Interviewer: What is the target?

Designer: A Lachnospiraceae protein annotated as a regulatory protein with an FmdB zinc ribbon domain. The sequence may be just one domain.

Interviewer: The binder is an antibody Fv, with heavy (HC) and light (LC) chains, each numbered sequentially.

Target: MMYMHYCKPCHRVHMLNGHKMTCPKCGGSITELRIPYMEYVSMDMDERNAFKTRCADETQLKELSTTYRMYKYSKWYKELHG

Starting design: VH: DVQLQESGPGLVKPSQSLSLTCSVTGYSITSGTNWNWIRQFPGNKLEWMGYIFYLGNTYYNPSLKNRVSITRDTSKNQFFLKLNSVTAEDTARYYCTRGGSSRSYWGQGTLVTVSA VL: DIVMTQSQKFMSTSVGDRVSITCKASQNIIFFLAWYQQKPGQSPKLLIYSTNLRGTGVPDRFTGSGSGTDFTLTINNMKSEDLADYFCQQTLDYPKTFGAGTKLELK

The predicted pose of the binder on its target:
């Protein structure tokens, strides 16, 4: 299943299969984001650019990076997976 | 230019099913994004009912308690709403929308009245 | 569900005014907030998405601000064509929920 990640050194949002700890481009530490991949792929380019800019903000990244576990137990995740 | 249009019966009897069609032009429902049903009650309250993702997965508002089903016919570029076991409280204007855009893509809406 | 509260159901205003409409979320929605405008007999129209990004064709007198739980739509230099209902929507979590709306009226 695809999960969203942010690599701070690359300034890049990655959609990766599984829960990754390492950036596929630079090898550095990567942050998994709480946003479902289906929400991200539905964004237009302006929204994706703004999202990436917000990921660079340390405070907003902290809020966005509350956890794979929190995402997994969200109402949306439970409806998808039963 | 993307356009969405709702169609279907405007009057449904209680305990029956409400069925609506959204016809989409200018963009393929399999090319991207999510394809939503949203309703607006008397008094203007808006409720998201669910969507079908461009890959075919569906997601529903839990408040509808499995009464809702969203399907599609990709060959006709249409997606559909079915709402079972309706009551007068399901009387609303029903909109289909395309999500994930800086542009608002909503149908004009269709009024569905649930009455004996 | 995340509850979106628009505490003012009605707001009286005049042409030329600066008007601010507020929306509060029951939990942190970060920046996942949209604003819609709806005129009588019309579908809702997207004004603002992602807290402060304008939809296509939306005049720059409409601005959005806020973060976390507290959000504001501001209309600078209010025009008669801006008399409408305004709804906020959170887009972080499912179900995607709307505020009850704020209706702008002339004084």
């Amino acid at each position: 299943m695809m999960y969203m990640h942010y690599c701070k050194p690359c300034h890049r949002v990655h959609m990766l299969n599984g829960h990754k700890m390492t950036c596929p481009k630079c090898g550095g530490s990567i942050t998994e984001l709480r946003i479902p991949y289906m929400e991200y792929v539905s964004m237009d380019m302006d929204e994706r650019n703004a999202f990436k800019t917000r990921c660079a903000d340390e405070t907003q990244l902290k809020e966005l990076s509350t956890t794979y576990r929190m995402y997994k137990y969200s109402k949306w995740y439970k409806e998808l997976h039963g | 230019d993307v356009q969405l249009q709702e169609s279907g019966p405007g009057l449904v009897k209680p305990s029956q099913s409400l069925s609506l069609t959204c016809s989409v032009t200018g963009y393929s429902i399999t090319s991207g994004t999510n394809w939503n049903w949203i309703r607006q009650f008397p008094g203007n309250k808006l409720e998201w009912m669910g969507y079908i993702f461009y890959l075919g997965n569906t997601y529903y508002n839990p408040s509808l308690k499995n009464r809702v089903s969203i399907t599609r016919d990709t060959s006709k570029n249409q997606f559909f709403l079915k709402l079972n076991s309706v009551t007068a409280e399901d009387t609303a204007r029903y909109y289909c929308t395309r999500g994930g855009s800086s542009r608002s893509y909503w149908g004009q809406g269709t009024l569905v009245t649930v009455s004996a | 569900d995340i509850v979106m509260t628009q505490s003012q159901k009605f707001m009286s205003t005049s042409v030329g005014d600066r008007v601010s409409i507020t929306c509060k979320a029951s939990q942190n929605i970060i920046f996942f907030l949209a604003w819609y405008q709806q005129k009588p007999g019309q579908s809702p129209k997207l004004l603002i998405y992602s807290t402060n990004l304008r939809g296509t064709g939306v005049p720059d007198r409409f601005t959005g601000s806020g973060s976390g739980t507290d959000f504001t739509l501001t209309i600078n230099n209010m025009k008669s064509e801006d008399l409408a209902d305004y709804f906020c929507q959170q887009t972080l979590d499912y179900p995607k929920t709307f505020g009850a709306g704020t209706k702008l009226e002339l004084k």

Where is the site?

Designer: Mostly on helices, around target Y37 to S42, D46 to R54 and Q60 to L64, with loop residues such as R34 and D44. All structures and outcomes here are computed rather than measured, and may be mistaken.

Interviewer: We begin with HC Y54R and LC N52W. HC Y54 grazes target V41, and LC N52 hydrogen-bonds to target R54.

Designer: The modelled interface deteriorates sharply, with no reliable placement of the binder. Tryptophan cannot accept a hydrogen bond as asparagine does, which may matter, but either mutation could be responsible.

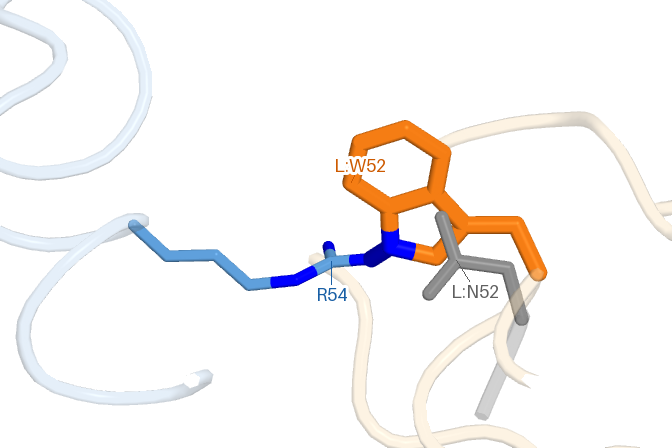
LC N52W near target R54, with the old side chain gray, the new one orange and the target blue. Each close-up shows one of several predicted models, with close polar atoms joined by dashes; the discussion ignores those that don't recur across predictions.

Interviewer: What about HC S101V and S102H in CDR-H3? S101 brushes target S42 and D44, while S102 hydrogen-bonds to D44.

Designer: Again the modelled interface deteriorates badly, and the pose is uncertain. Small hydroxyl side chains may suit this acidic spot better than bulkier ones.

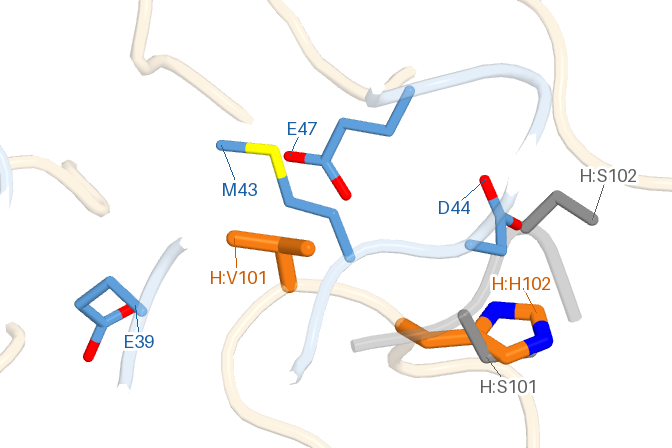
HC S101V and S102H, laid onto the earlier pose, near target E39, M43, D44 and E47.

Interviewer: LC Y49H changes a framework residue resting against target E47.

Designer: The modelled interface deteriorates. Histidine still meets E47, and HC S101 gains a backbone hydrogen bond to it, so the contacts don't explain the loss.

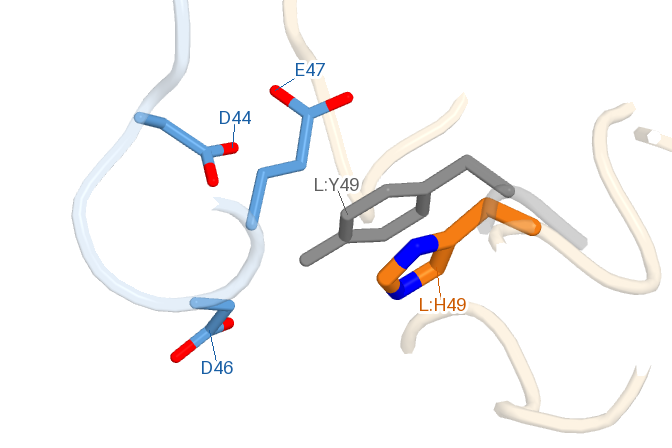
LC Y49H beside target D44, D46 and E47.

Interviewer: And HC Y51E, where the tyrosine lightly touches target M38 and E39?

Designer: The modelled interface holds about level. The glutamate finds no lasting partner, the pose shifts, and HC F53 leaves target V41. The tyrosine apparently contributes little at this stage, and the starting design remains the current lead.

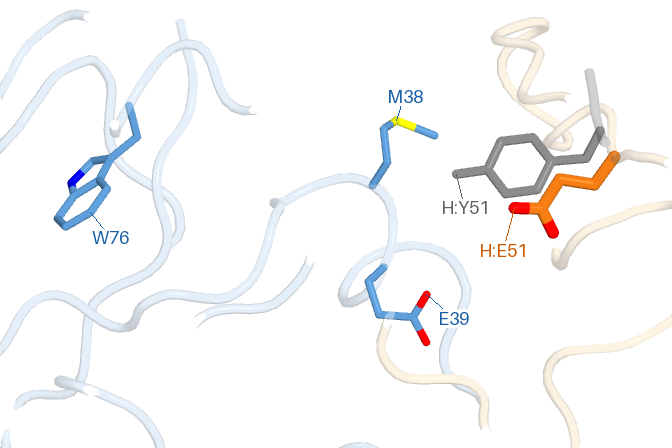
HC Y51E with target M38, E39 and W76.

Interviewer: Next come HC G99S and LC I30H. G99 has no stable target contact, while I30 lies against target E63 and L64.

Designer: Together they make the modelled interface deteriorate severely, leaving no dependable pose. Histidine may suit the leucine poorly, or serine may disturb CDR-H3.

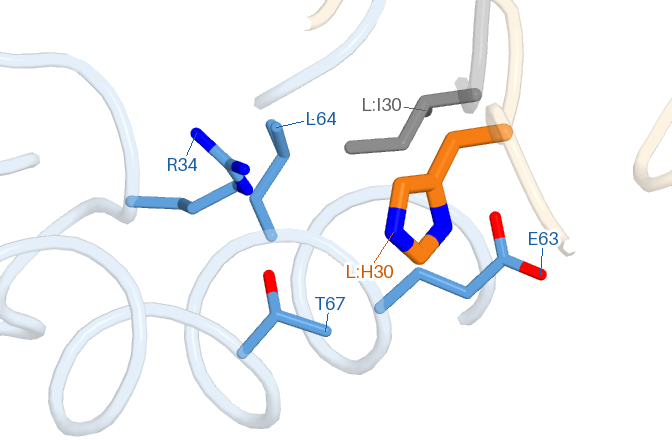
LC I30H among target R34, E63, L64 and T67.

Interviewer: HC N57E alters a CDR-H2 residue with no consistent hold on the target.

Designer: The modelled interface improves, making this the current lead. The longer side chain hydrogen-bonds to target Y37, so reach is a plausible reason. Hydrogen bonds also appear from HC Y51 to target E39 and from LC Y49 to target D44.

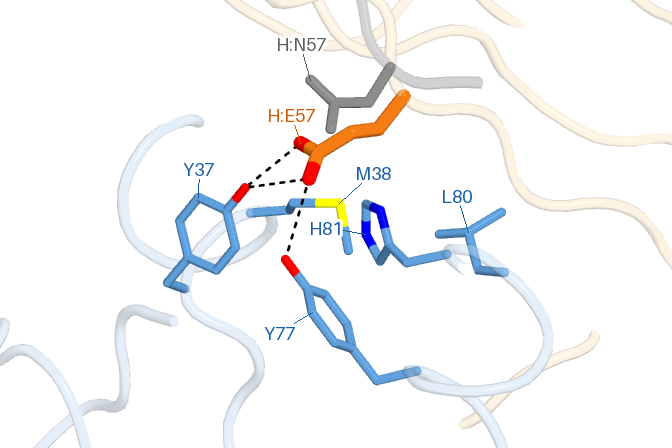
HC N57E with target Y37, M38, Y77, L80 and H81.

Interviewer: How about LC L53V and L92Y? L53 contacts target E47 and A50, and L92 now only skims target R34.

Designer: There is little change in the modelled interface, so neither is kept. Valine just reaches A50, and tyrosine has no regular partner. CDR-H3 gains hydrogen bonds to target D44, D46 and E47, perhaps offsetting the loss of those that came with HC N57E.

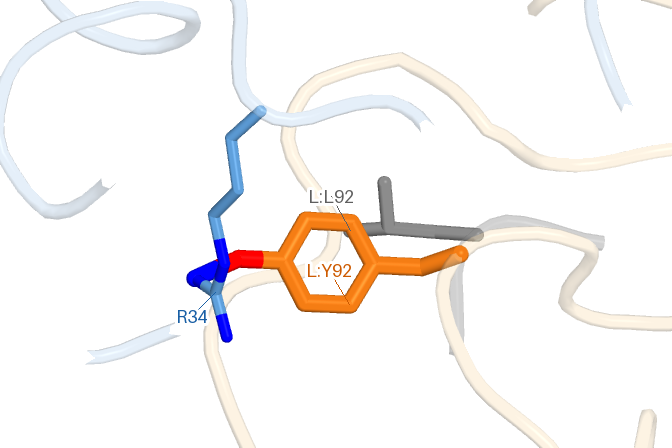
LC L92Y near target R34.

Interviewer: Take HC F53M with LC Y49D. F53 covers target Y37, M38 and V41, while Y49 touches target E47 and hydrogen-bonds to D44.

Designer: The modelled interface deteriorates greatly, and no trustworthy pose emerges. Aspartate would probably repel those acidic residues, though methionine may share the blame.

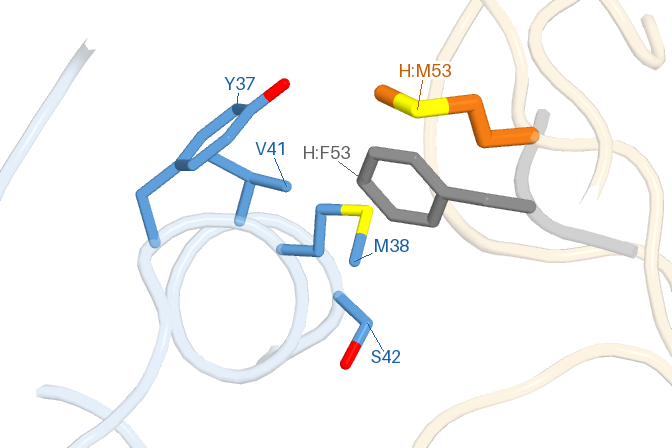
HC F53M with target Y37, M38, V41 and S42.

Interviewer: Now that same phenylalanine changes through HC F53I, alongside HC R103K, where the arginine has no persistent target contact.

Designer: This pair improves the modelled interface, and both enter the current lead. The pose shifts: isoleucine sits against target M38 and S42, HC N34 and Y54 settle against S42, and HC Y51 against target E39, although some hydrogen bonds to target D44 go. The compact side chain may allow a closer fit. Lysine stays out of contact, but an indirect contribution is possible.

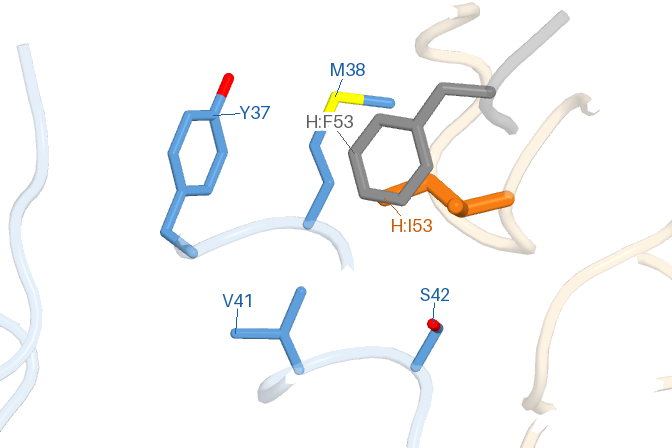
HC F53I with target Y37, M38, V41 and S42.

Interviewer: What of HC T33S and LC F31W? T33 grazes target S42 and D44, and F31 nestles among target F51, R54, Q60 and L64.

Designer: The modelled interface is essentially unchanged, and the current lead stands. Serine brushes S42, and tryptophan keeps the phenylalanine's partners. This largely hydrophobic patch seems to accept either ring.

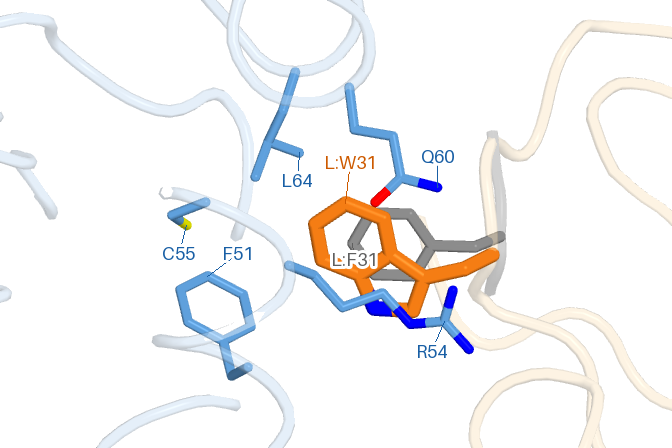
LC F31W among target F51, R54, C55, Q60 and L64.

Interviewer: Then HC E57Q and Y59I. Both old residues touch target M38, and E57 also hydrogen-bonds to target Y37.

Designer: The modelled interface stays much the same, so neither is adopted. Those contacts all survive, suggesting that HC position 57 needs reach and polarity more than charge, and that position 59 can do without a ring.

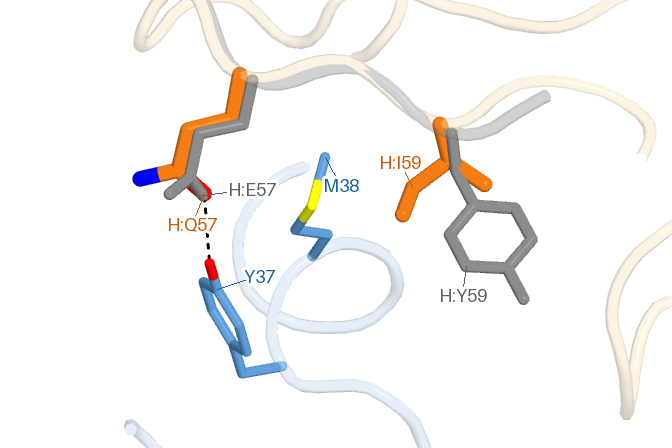
HC E57Q and Y59I beside target Y37 and M38.

Interviewer: Consider HC G99Y with LC Y49F. G99 now skims target S42, and Y49 leans on target E47.

Designer: A large deterioration of the modelled interface follows. The new tyrosine only grazes E47, phenylalanine loses contact, and in a shifted pose HC Y51 leaves target M38 and E39. Added bulk or the missing hydroxyl could be the cause.

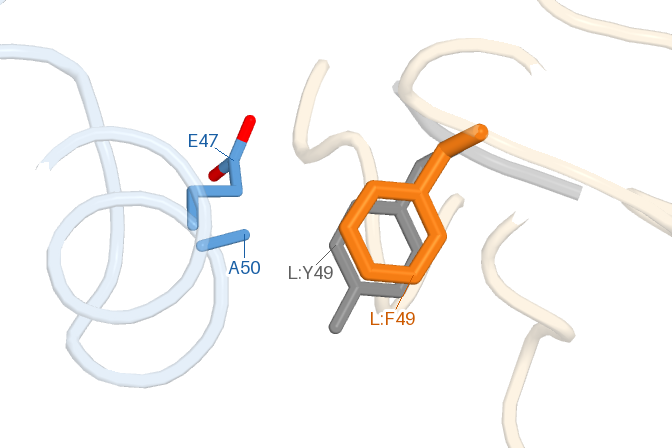
LC Y49F near target E47 and A50.

Interviewer: HC G32P replaces a CDR-H1 glycine that has no settled target contact.

Designer: Here the modelled interface deteriorates. Proline brushes target V41 and S42, while HC Y51 no longer rests against target E39. The loop may need glycine's backbone freedom.

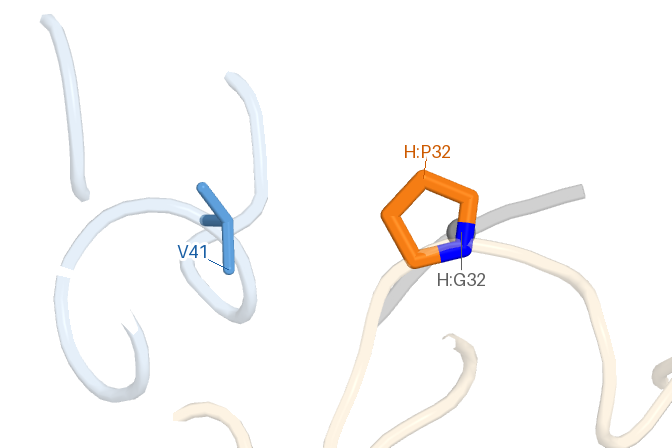
HC G32P near target V41.

Interviewer: And HC Y54F with L55Y? Y54 lies against target S42, and L55 just reaches target V41.

Designer: With these, the modelled interface deteriorates. Both new rings meet V41, but HC Y51 loses target M38, HC I53 loses S42, and HC E57 fits less closely against target Y37. Favoring V41 may pull CDR-H2 off its other partners.

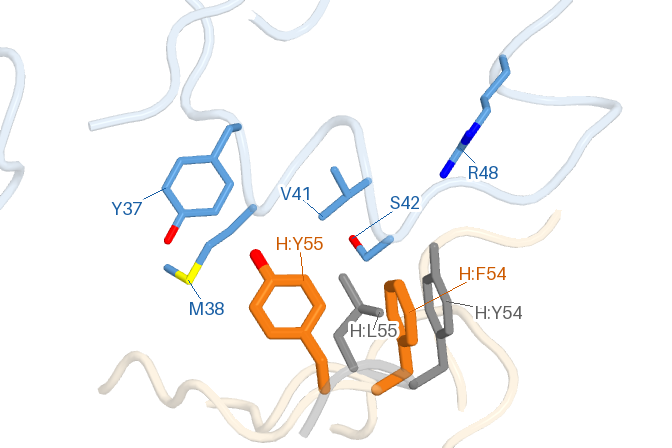
HC Y54F and L55Y with target Y37, M38, V41, S42 and R48.

Interviewer: Next are HC G100Y and S101D. G100 forms a backbone-to-backbone hydrogen bond with target D44, while S101 hydrogen-bonds to D44 and, through backbone, to target E47.

Designer: The modelled interface deteriorates markedly. Tyrosine hydrogen-bonds to target E39, but the old bonds vanish and aspartate lands near E47. Charge repulsion probably contributes, and bulk may too.

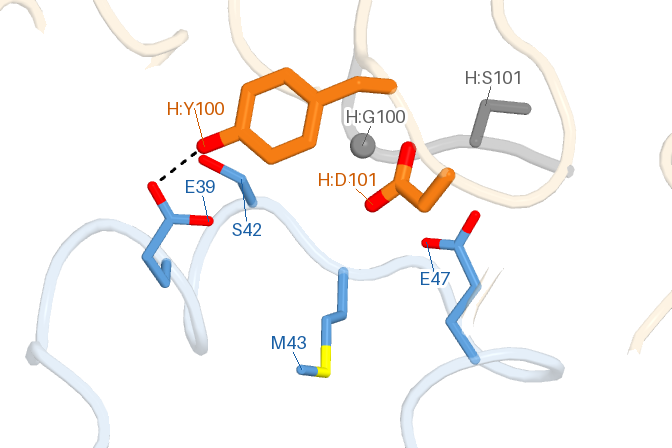
HC G100Y and S101D, with the old binder laid onto the new pose, near target E39, S42, M43 and E47.

Interviewer: HC G100S changes the same glycine, together with LC N28R, where the asparagine hydrogen-bonds to target E63.

Designer: The result is a deterioration of the modelled interface. Arginine makes a salt bridge with E63, but serine merely brushes target E39 and E47. Both replacements of HC G100 lose the backbone bond to target D44, hinting that it depends on glycine, though neither comes alone.

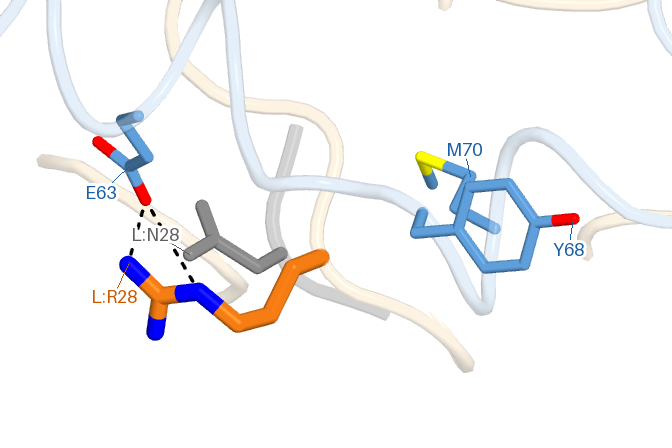
LC N28R with target E63, Y68 and M70.

Interviewer: What happens with LC G55H, at a CDR-L2 position lacking any firm target contact?

Designer: The modelled interface deteriorates steeply. Histidine makes no lasting contact either, yet HC G100 and S101 lose their hydrogen bonds to target D44, while HC S102 gains one. The effect looks indirect, perhaps through crowding of CDR-H3.

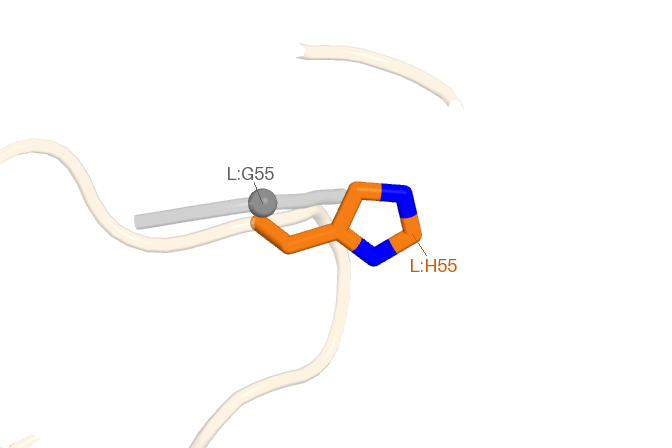
LC G55H, with no target residue close enough to draw.

Interviewer: HC T33S returns, now with LC L92A. T33 grazes target S42 and D44, and L92 rests against target R34.

Designer: The modelled interface improves, and this becomes the current lead. Serine brushes S42, and alanine lightly touches target P36. HC Y54 gains target V41 and HC I53 loses S42, but that also occurs in the earlier, neutral T33S pairing. Less bulk at LC position 92 may help, though neither mutation is isolated and the contacts leave the gain unexplained.

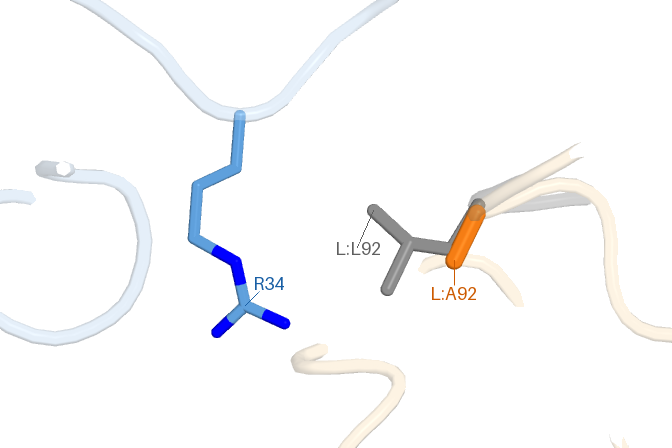
LC L92A near target R34.

Interviewer: Which design is best overall?

Designer: That one, carrying HC T33S, F53I, N57E and R103K, plus LC L92A. Its modelled interface improves greatly over the start and is confidently predicted.

Final design: VH: DVQLQESGPGLVKPSQSLSLTCSVTGYSITSGSNWNWIRQFPGNKLEWMGYIIYLGETYYNPSLKNRVSITRDTSKNQFFLKLNSVTAEDTARYYCTRGGSSKSYWGQGTLVTVSA VL: DIVMTQSQKFMSTSVGDRVSITCKASQNIIFFLAWYQQKPGQSPKLLIYSTNLRGTGVPDRFTGSGSGTDFTLTINNMKSEDLADYFCQQTADYPKTFGAGTKLELK

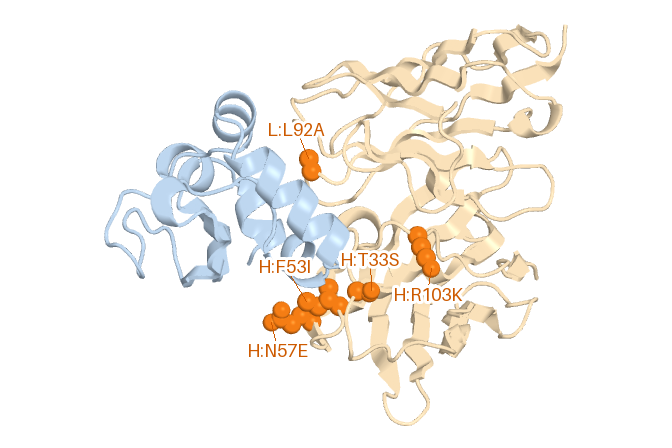
The final complex, with the target pale blue, the binder pale orange and mutated side chains as orange spheres.

Interviewer: So what does this target want from a binder?

Designer: The predictions favor hydrophobic cover on two patches. LC I30, F31 and F32 sit around target I35, F51 and L64, while HC Y51, I53, Y54 and Y59 span target M38 to S42. A long polar side chain at HC position 57, glutamate or glutamine, reaches target Y37.

Polar partners complete the predicted interface: HC N34 for target S42, LC S50 and N52 for target R54, LC N28 for target E63, and LC K96 and HC Y51 for target E39. Near target D44 and E47, the predictions favor small, uncharged HC G100 and S101, and tyrosine at LC position 49.

They argue against acidic side chains facing that patch, bulk in CDR-H3, and replacing the glycines at HC position 32 or LC position 55, even though these make no steady contact. The advice on charge and bulk is less certain, since it rests on paired mutations.